The target is the archaeal DNA-directed RNA polymerase subunit Rpo7.

Target sequence: MYKLVQKEDIIRIPAEYIRKGQSLNQHIDKLASTAFEGRFDDDNRFILVTLNHEPLGRGRIIHGDGAIYQNVRFDAILFCMDDYEVVEGAVSEIHEFGTFVRIGPMEALLHKSQIMEDHVDVNVGMGMVEGRQTGRRLQTGSTVRARIVSLSPNPSDPRQSKIGLTCKQPGLGGLDWILEEREE

Starting binder sequence: MKEKMTFEDLKRRVMKAGLEVVEELEAAGEEELADFVMEKLAELFQSAEEEEFLKLLEELIEVFKEETDSPELISKFEELVKKAVEDYEEAKNQ

Modelled complex:
Amino acid sequence: MYKLVQKEDIIRIPAEYIRKGQSLNQHIDKLASTAFEGRFDDDNRFILVTLNHEPLGRGRIIHGDGAIYQNVRFDAILFCMDDYEVVEGAVSEIHEFGTFVRIGPMEALLHKSQIMEDHVDVNVGMGMVEGRQTGRRLQTGSTVRARIVSLSPNPSDPRQSKIGLTCKQPGLGGLDWILEEREE
Amino acid sequence: MKEKMTFEDLKRRVMKAGLEVVEELEAAGEEELADFVMEKLAELFQSAEEEEFLKLLEELIEVFKEETDSPELISKFEELVKKAVEDYEEAKNQ
């Protein structure tokens, strides 16, 4: 789920960014965005974008470093995930072992054993998964509703975090399967 | 030497304009619409191509017009977005 929050943190402004004729404020936006976007915050929430960066107080120079350390306040859009949360996403890739599903800025794994209460046949060449008995299908671009059953954040590379999904519960699966059941 | 407005710059300007909308919707107690707008803004920000971005932007504006009773908020958002797109198109043709 996406959330808008206000945060404060410190950026390091290297000496090479402080040139004659250049404003310090001109670099704060780029430095802050580079430092914070695409990383987790202290609560393991993914920082998608930071905006409206405002310096708080004066920057500090640390002897021996030559850089300015500047406290900044900014707005952030966070993507938050919890264990057992129901999410919606689109199938991005199909492999013999299952499908990758895009959920917000992240990719999660829907293992072939978790797709449906049926034995599935995977056709990587056609980008499709089909249940043998039900005939139900997922393909690249399909919208799925799934539950997070495992969540292992990777702080050093947040987009490599391991997220496991299941569709083997009532109300989950391909969106078209769910809609068909409701029309009955 | 000129620094051209990039597609990334366009996305950030639209995001900034959209966050103002989200904050006003939240302050007005329209949390469900605010959540929808936030989700669409995040989707826009993550778009890789201009055509997809513009299509999603039109969809967001249409839904926003249908769901809110605030013509001032819609007009403000559209004006900021239109300016951002115009500045980007001018920069692209240089």

All structures and binding effects described here are computed predictions, and none has been measured.

## Candidate 1

Problem: Say whether K16->Q with E23->D hurts or helps the starting minibinder's binding to the target.

Solution: Neither, by prediction. On the binder's first helix, K16 only grazes target L51 and N52, whereas glutamine hydrogen-bonds to N52. E23 sits near the like-charged target D75, while the shorter aspartate just brushes target L4. These changes sound useful but bring no net gain, so the starting design remains the template, the best design so far.

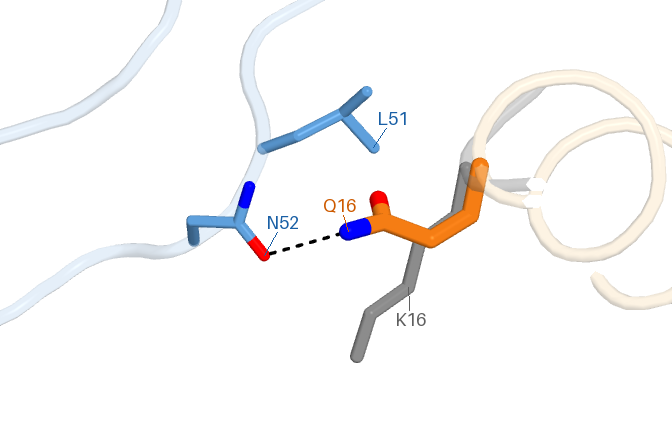
K16->Q beside target L51 and N52, with the old side chain gray, the new one orange and target residues blue. Only one of the repeated predictions is pictured each time, with dashes for its possible hydrogen bonds; the text counts only contacts that most of the models share.

## Candidate 2

Problem: R12->I with K16->Y would impair recognition of the target. True?

Solution: True, predicted recognition is severely impaired. Binder R12, on the first helix, forms a salt bridge with target E37, which isoleucine cannot do. The candidate has no reliable modelled placement, so its new contacts are unknown, and the bulky tyrosine may share the blame.

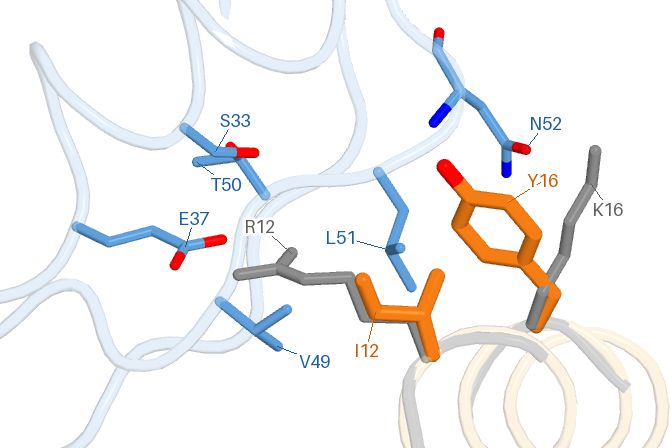
R12->I and K16->Y laid onto the template's pose, near target E37, L51 and N52.

## Candidate 3

Problem: What does M38->W do to the strength of the complex?

Solution: It greatly weakens the predicted complex, leaving no dependable binding arrangement. M38, on the binder's second helix, rests against L4 and I77 on the target's strands. Tryptophan is also hydrophobic, but its rigid double ring is probably too large for this spot.

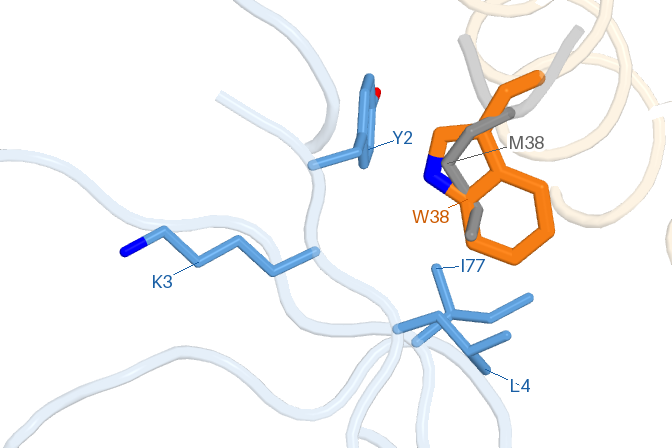
M38->W near target Y2, K3, L4 and I77.

## Candidate 4

Problem: Rate K16->S: helps, hurts, or neutral?

Solution: Neutral, as modelled. Lysine skims target L51 and N52, and serine skims only L51. Losing both length and charge costs nothing evident, which suggests that position 16 contributes little. The template stays.

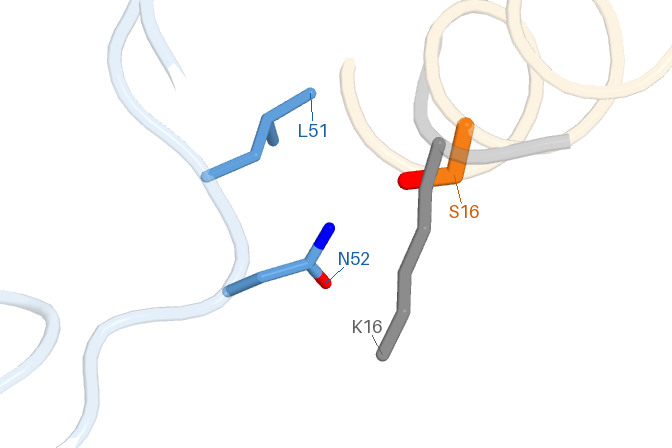
K16->S beside target L51 and N52.

## Candidate 5

Problem: Would you expect R12->I with V22->M to help this binder engage the target?

Solution: No, it should hinder engagement badly, and the binder cannot be placed with any certainty. V22, on the first helix, has only a glancing contact with target L4, while R12->I again removes the salt bridge to target E37. Two large losses share that isoleucine, making it the likelier cause, though it is not tested alone.

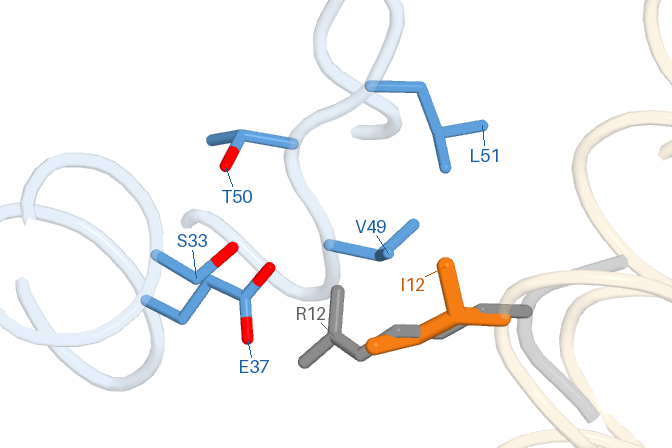
R12->I near target S33, E37, V49, T50 and L51.

## Candidate 6

Problem: After R12->D and M38->E, does the binder bind the target more or less avidly?

Solution: Far less avidly, the prediction suggests, with no trustworthy structure for the complex. Aspartate puts a negative charge where arginine pairs with the negative target E37. Glutamate puts another where methionine meets the nonpolar target L4 and I77. Either mismatch could be enough.

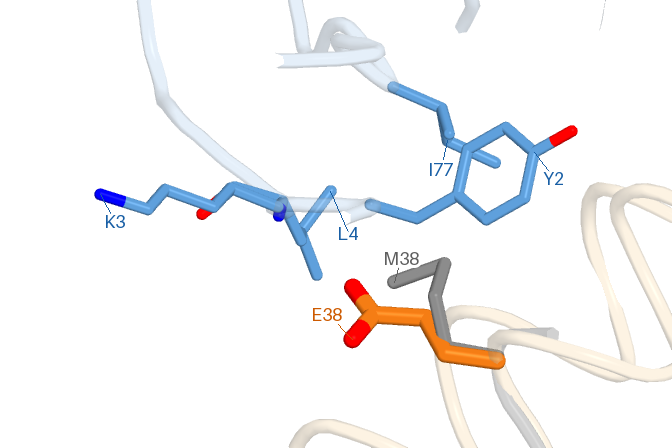
M38->E laid onto the template's pose, near target L4 and I77.

## Candidate 7

Problem: Say whether R12->K with Q46->M hurts or helps binding to the target.

Solution: It helps predicted binding. Lysine keeps the salt bridge to target E37, adds hydrogen bonds to target S33 and the T50 backbone, and lies against target V49 and L51. On the second helix, methionine gives up glutamine's hydrogen bond to target Y2, keeps target L48 and P105, and reaches G104 in the same loop as P105. Binder M15 loses target V49.

Lysine's charged tip and nonpolar stem appear to suit its mixed surroundings, and methionine suits a largely nonpolar patch, but the credit cannot be divided. This candidate becomes the template.

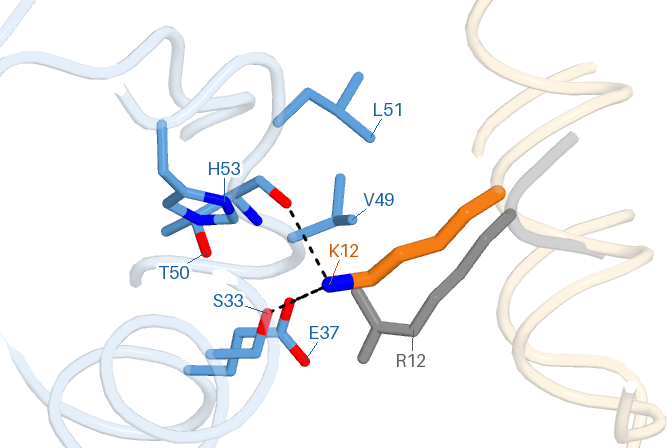
R12->K among target S33, E37, V49, T50 and L51.

## Candidate 8

Problem: E3->W with K16->M would impair recognition of the target. True?

Solution: Not true; computed recognition stays steady. Binder E3, in a loop, trades a salt bridge with target K30 for a tryptophan contact with target Q26. Methionine at 16 leans on target L51, as lysine does in this template. Neither mutation is kept.

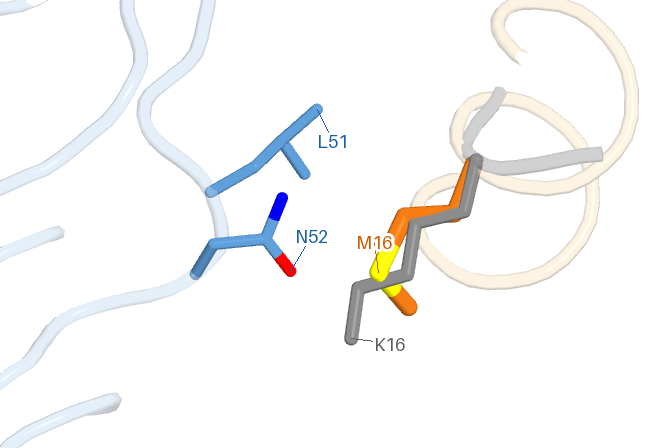
K16->M beside target L51 and N52.

## Candidate 9

Problem: What does L19->Q do to the strength of the complex?

Solution: Nothing notable is predicted. L19, on the first helix, touches target L4 and I77. Glutamine contacts target L4, L51 and D75 and hydrogen-bonds to N52 and D75. Binder M38 gains target K3 and L4, but binder K12 and K16 lose L51, and M15 loses I77. Gains and losses may simply cancel, and the template keeps leucine.

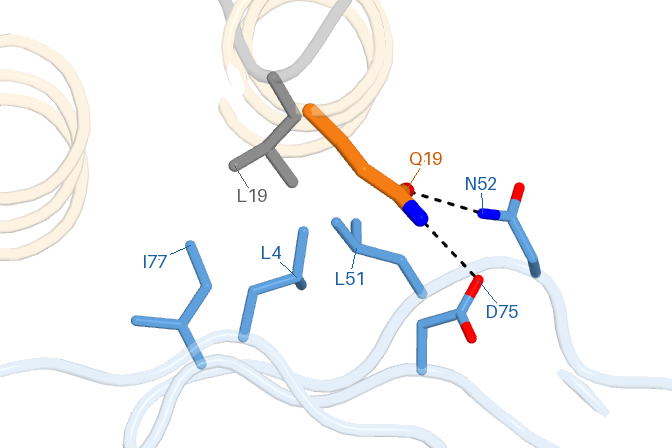
L19->Q among target L4, L51, N52, D75 and I77.

## Candidate 10

Problem: Rate K12->Y with F45->N: helps, hurts, or neutral?

Solution: Neutral in the prediction. Tyrosine loses lysine's salt bridge and hydrogen bonds, retaining only target L51. On the second helix, F45 covers target L48 and V49; asparagine keeps V49 and hydrogen-bonds to target E37 and the L48 backbone. The binder also shifts, changing several contacts along its first helix.

Asparagine may compensate by taking over E37, so a positive charge at 12 is apparently not indispensable. The template is unchanged.

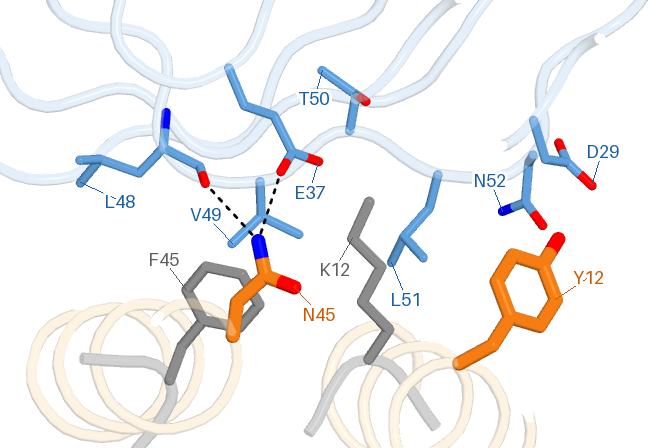
K12->Y and F45->N near target E37, L48, V49 and L51.

## Candidate 11

Problem: Would you expect M38->L to help this binder engage the target?

Solution: Yes, it should help. In the template, methionine contacts only target I77, whereas leucine nestles against Y2, K3, L4 and I77. Binder L19 gains target L51, V22 gains L4, and K16 moves from L51 to N52, although M15 loses I77.

As the only mutation, leucine earns the credit. Its compact, branched shape probably fits these strands better than flexible methionine or bulky tryptophan. The new template carries K12, L38 and M46.

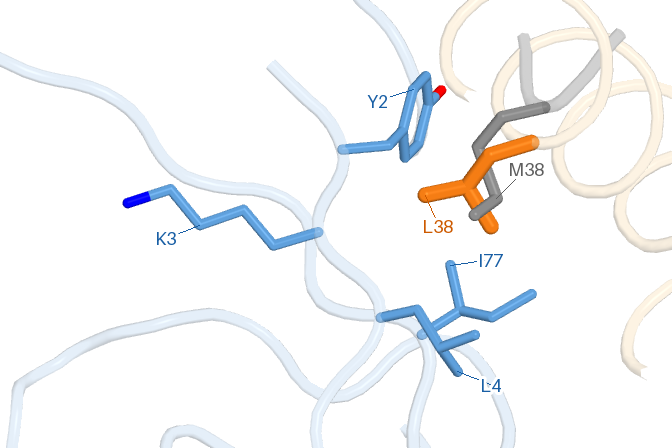
M38->L against target Y2, K3, L4 and I77.

## Candidate 12

Problem: After A42->E, does the binder bind the target more or less avidly?

Solution: Much less avidly, by prediction, and no clear binding position emerges. A42, one helical turn from L38, sits against target Y2. Glutamate likely forces a longer, charged side chain into a snug space that suits a methyl group.

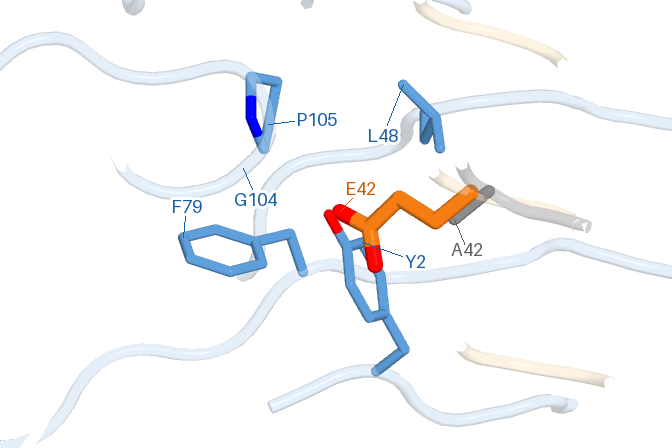
A42->E laid onto the template's pose, near target Y2, L48 and P105.

## Candidate 13

Problem: Say whether L19->N with M46->W hurts or helps binding to the target.

Solution: It hurts modelled binding greatly. Asparagine keeps target L4 and I77 but loses L51. Tryptophan keeps target L48 and P105 and exchanges G104 for target F46. Binder F45 loses target L48, while E43 gains Y2. Since position 19 tolerates polar glutamine, the large ring at 46 is the stronger suspect, but the pair leaves this unsettled.

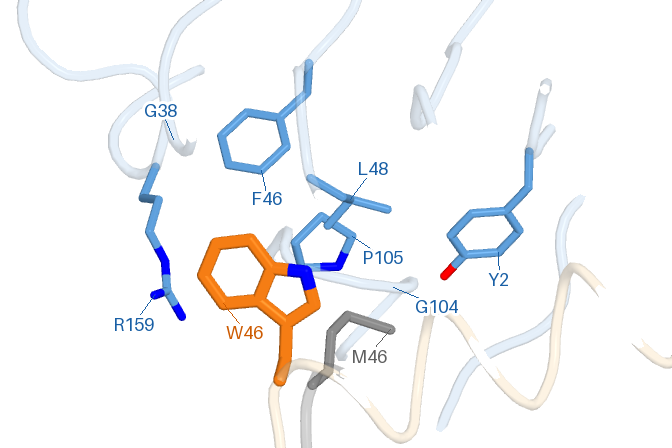
M46->W near target F46, L48, G104 and P105.

## Candidate 14

Problem: L38->M with F45->L would impair recognition of the target. True?

Solution: True, a large impairment is predicted. Methionine holds target Y2 and I77 but loses K3 and L4, and the contacts of binder L19 with target L51 and V22 with L4 disappear. Leucine at 45 still touches target L48 and V49. Undoing the favorable mutation at 38 plausibly explains part of the loss, and replacing the broad aromatic ring may add to it.

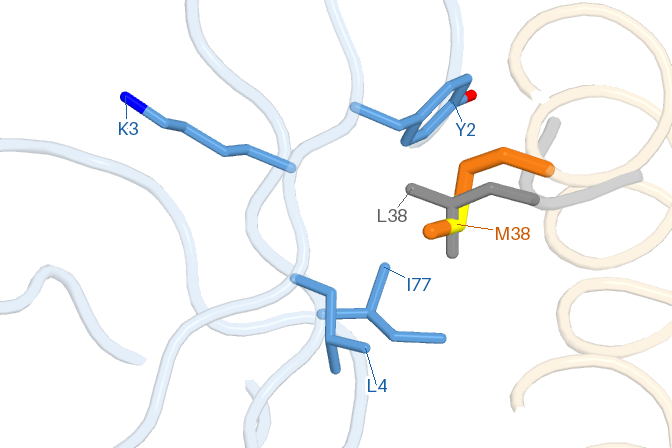
L38->M near target Y2, K3, L4 and I77.

## Candidate 15

Problem: What does L19->A with E39->D do to the strength of the complex?

Solution: Nothing notable, as computed. Alanine keeps target L4 but loses L51 and I77. On the second helix, E39 rests on target Y2, which aspartate hardly reaches. Binder E23 gains target L4, and K12 loses L51. Position 19 seems more forgiving than its contacts suggest, and the template stands.

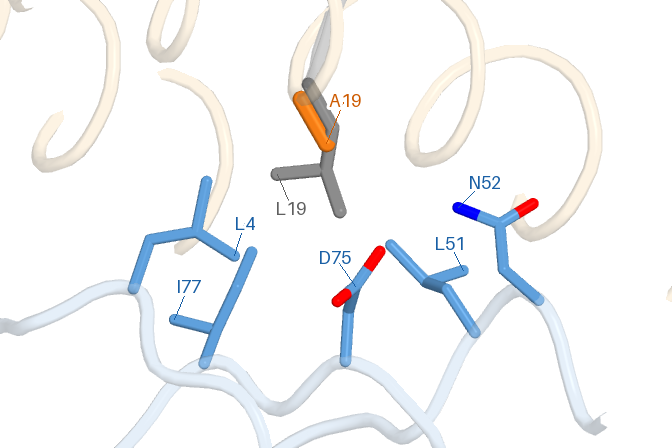
L19->A near target L4, L51 and I77.

## Candidate 16

Problem: Rate E23->L with E39->K: helps, hurts, or neutral?

Solution: It hurts, with a steep predicted loss. Leucine removes the like-charge pairing with target D75 and touches target L4, while lysine at 39 still meets target Y2. Binder L19 gains D75, and K16 loses target N52. These contacts do not explain the loss, and neither mutation can be singled out.

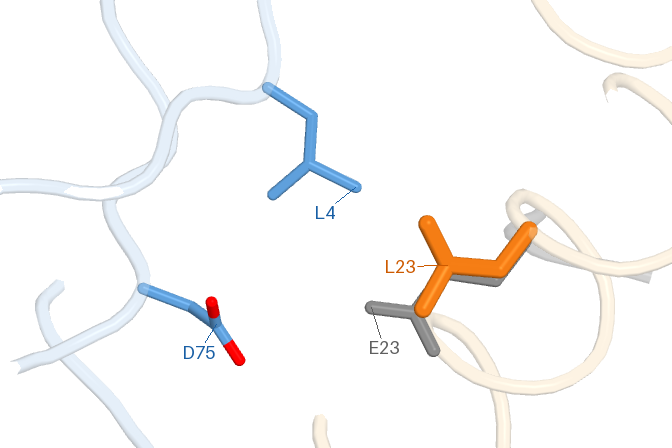
E23->L near target L4 and D75.

## Candidate 17

Problem: Would you expect K16->R to help this binder engage the target?

Solution: No, modelled engagement seems unaffected. Lysine touches target N52, and arginine touches neighboring L51 instead. The charge is preserved, and this position again appears tolerant, so the template keeps lysine.

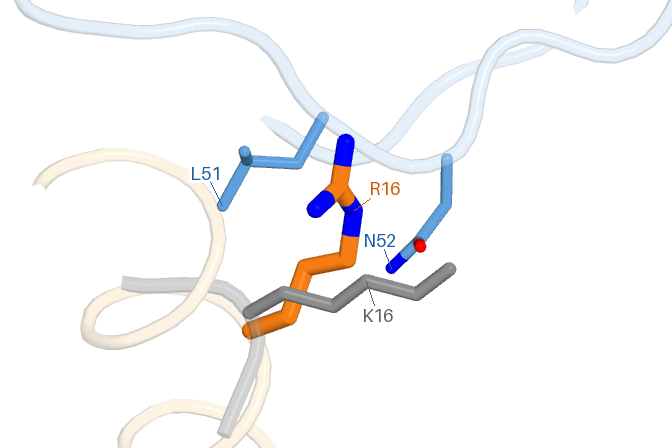
K16->R beside target L51 and N52.

## Candidate 18

Problem: After L60->R, does the binder bind the target more or less avidly?

Solution: Apparently neither; predicted binding looks unchanged. Position 60 is on the binder's third helix, where neither leucine nor arginine makes lasting contact with the target. The mutation is not kept.

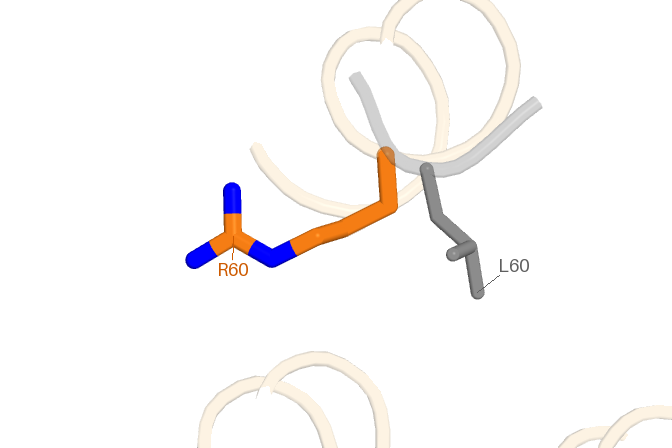
L60->R, with no target residue near enough to be drawn.

## What the target wants

The best design is candidate 11, which carries R12->K, M38->L and Q46->M and is predicted to bind better than the start.

Final binder sequence: MKEKMTFEDLKKRVMKAGLEVVEELEAAGEEELADFVLEKLAELFMSAEEEEFLKLLEELIEVFKEETDSPELISKFEELVKKAVEDYEEAKNQ

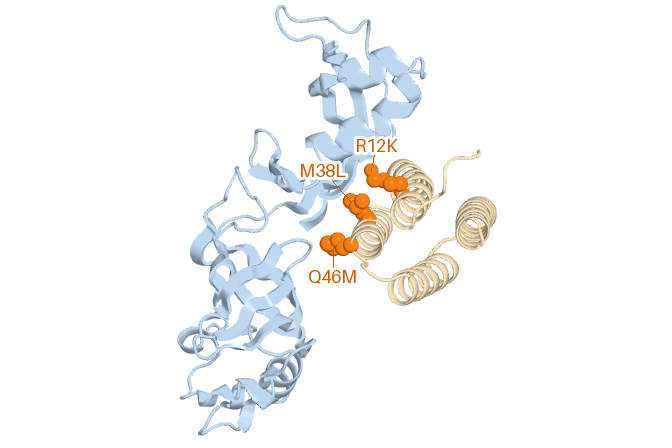
The whole final complex, with the target pale blue, the binder pale orange and side chains that differ from the start as orange spheres.

The predictions favor two helices covering the target's nonpolar strand residues, with a polar partner for target E37. Lysine at binder position 12 supplies that partner and also reaches target S33 and T50. Leucine at 38, against target Y2, K3, L4 and I77, is the one gain shown in isolation. Small alanine suits 42 beside target Y2, while F45 and M46 cover target L48, V49, G104 and P105. M15, L19 and V22 complete the nonpolar face, though 19 also accepts glutamine or alanine, and nearby 16 accepts varied side chains.

The predictions most clearly disfavor tryptophan at 38 and glutamate at 42. Isoleucine or aspartate at 12, glutamate at 38, tryptophan at 46, leucine at 45 and the E23->L, E39->K pair also call for caution, though each is seen only in a double mutation. Added hydrogen bonds or relief of a like-charge pairing do not by themselves ensure better predicted binding.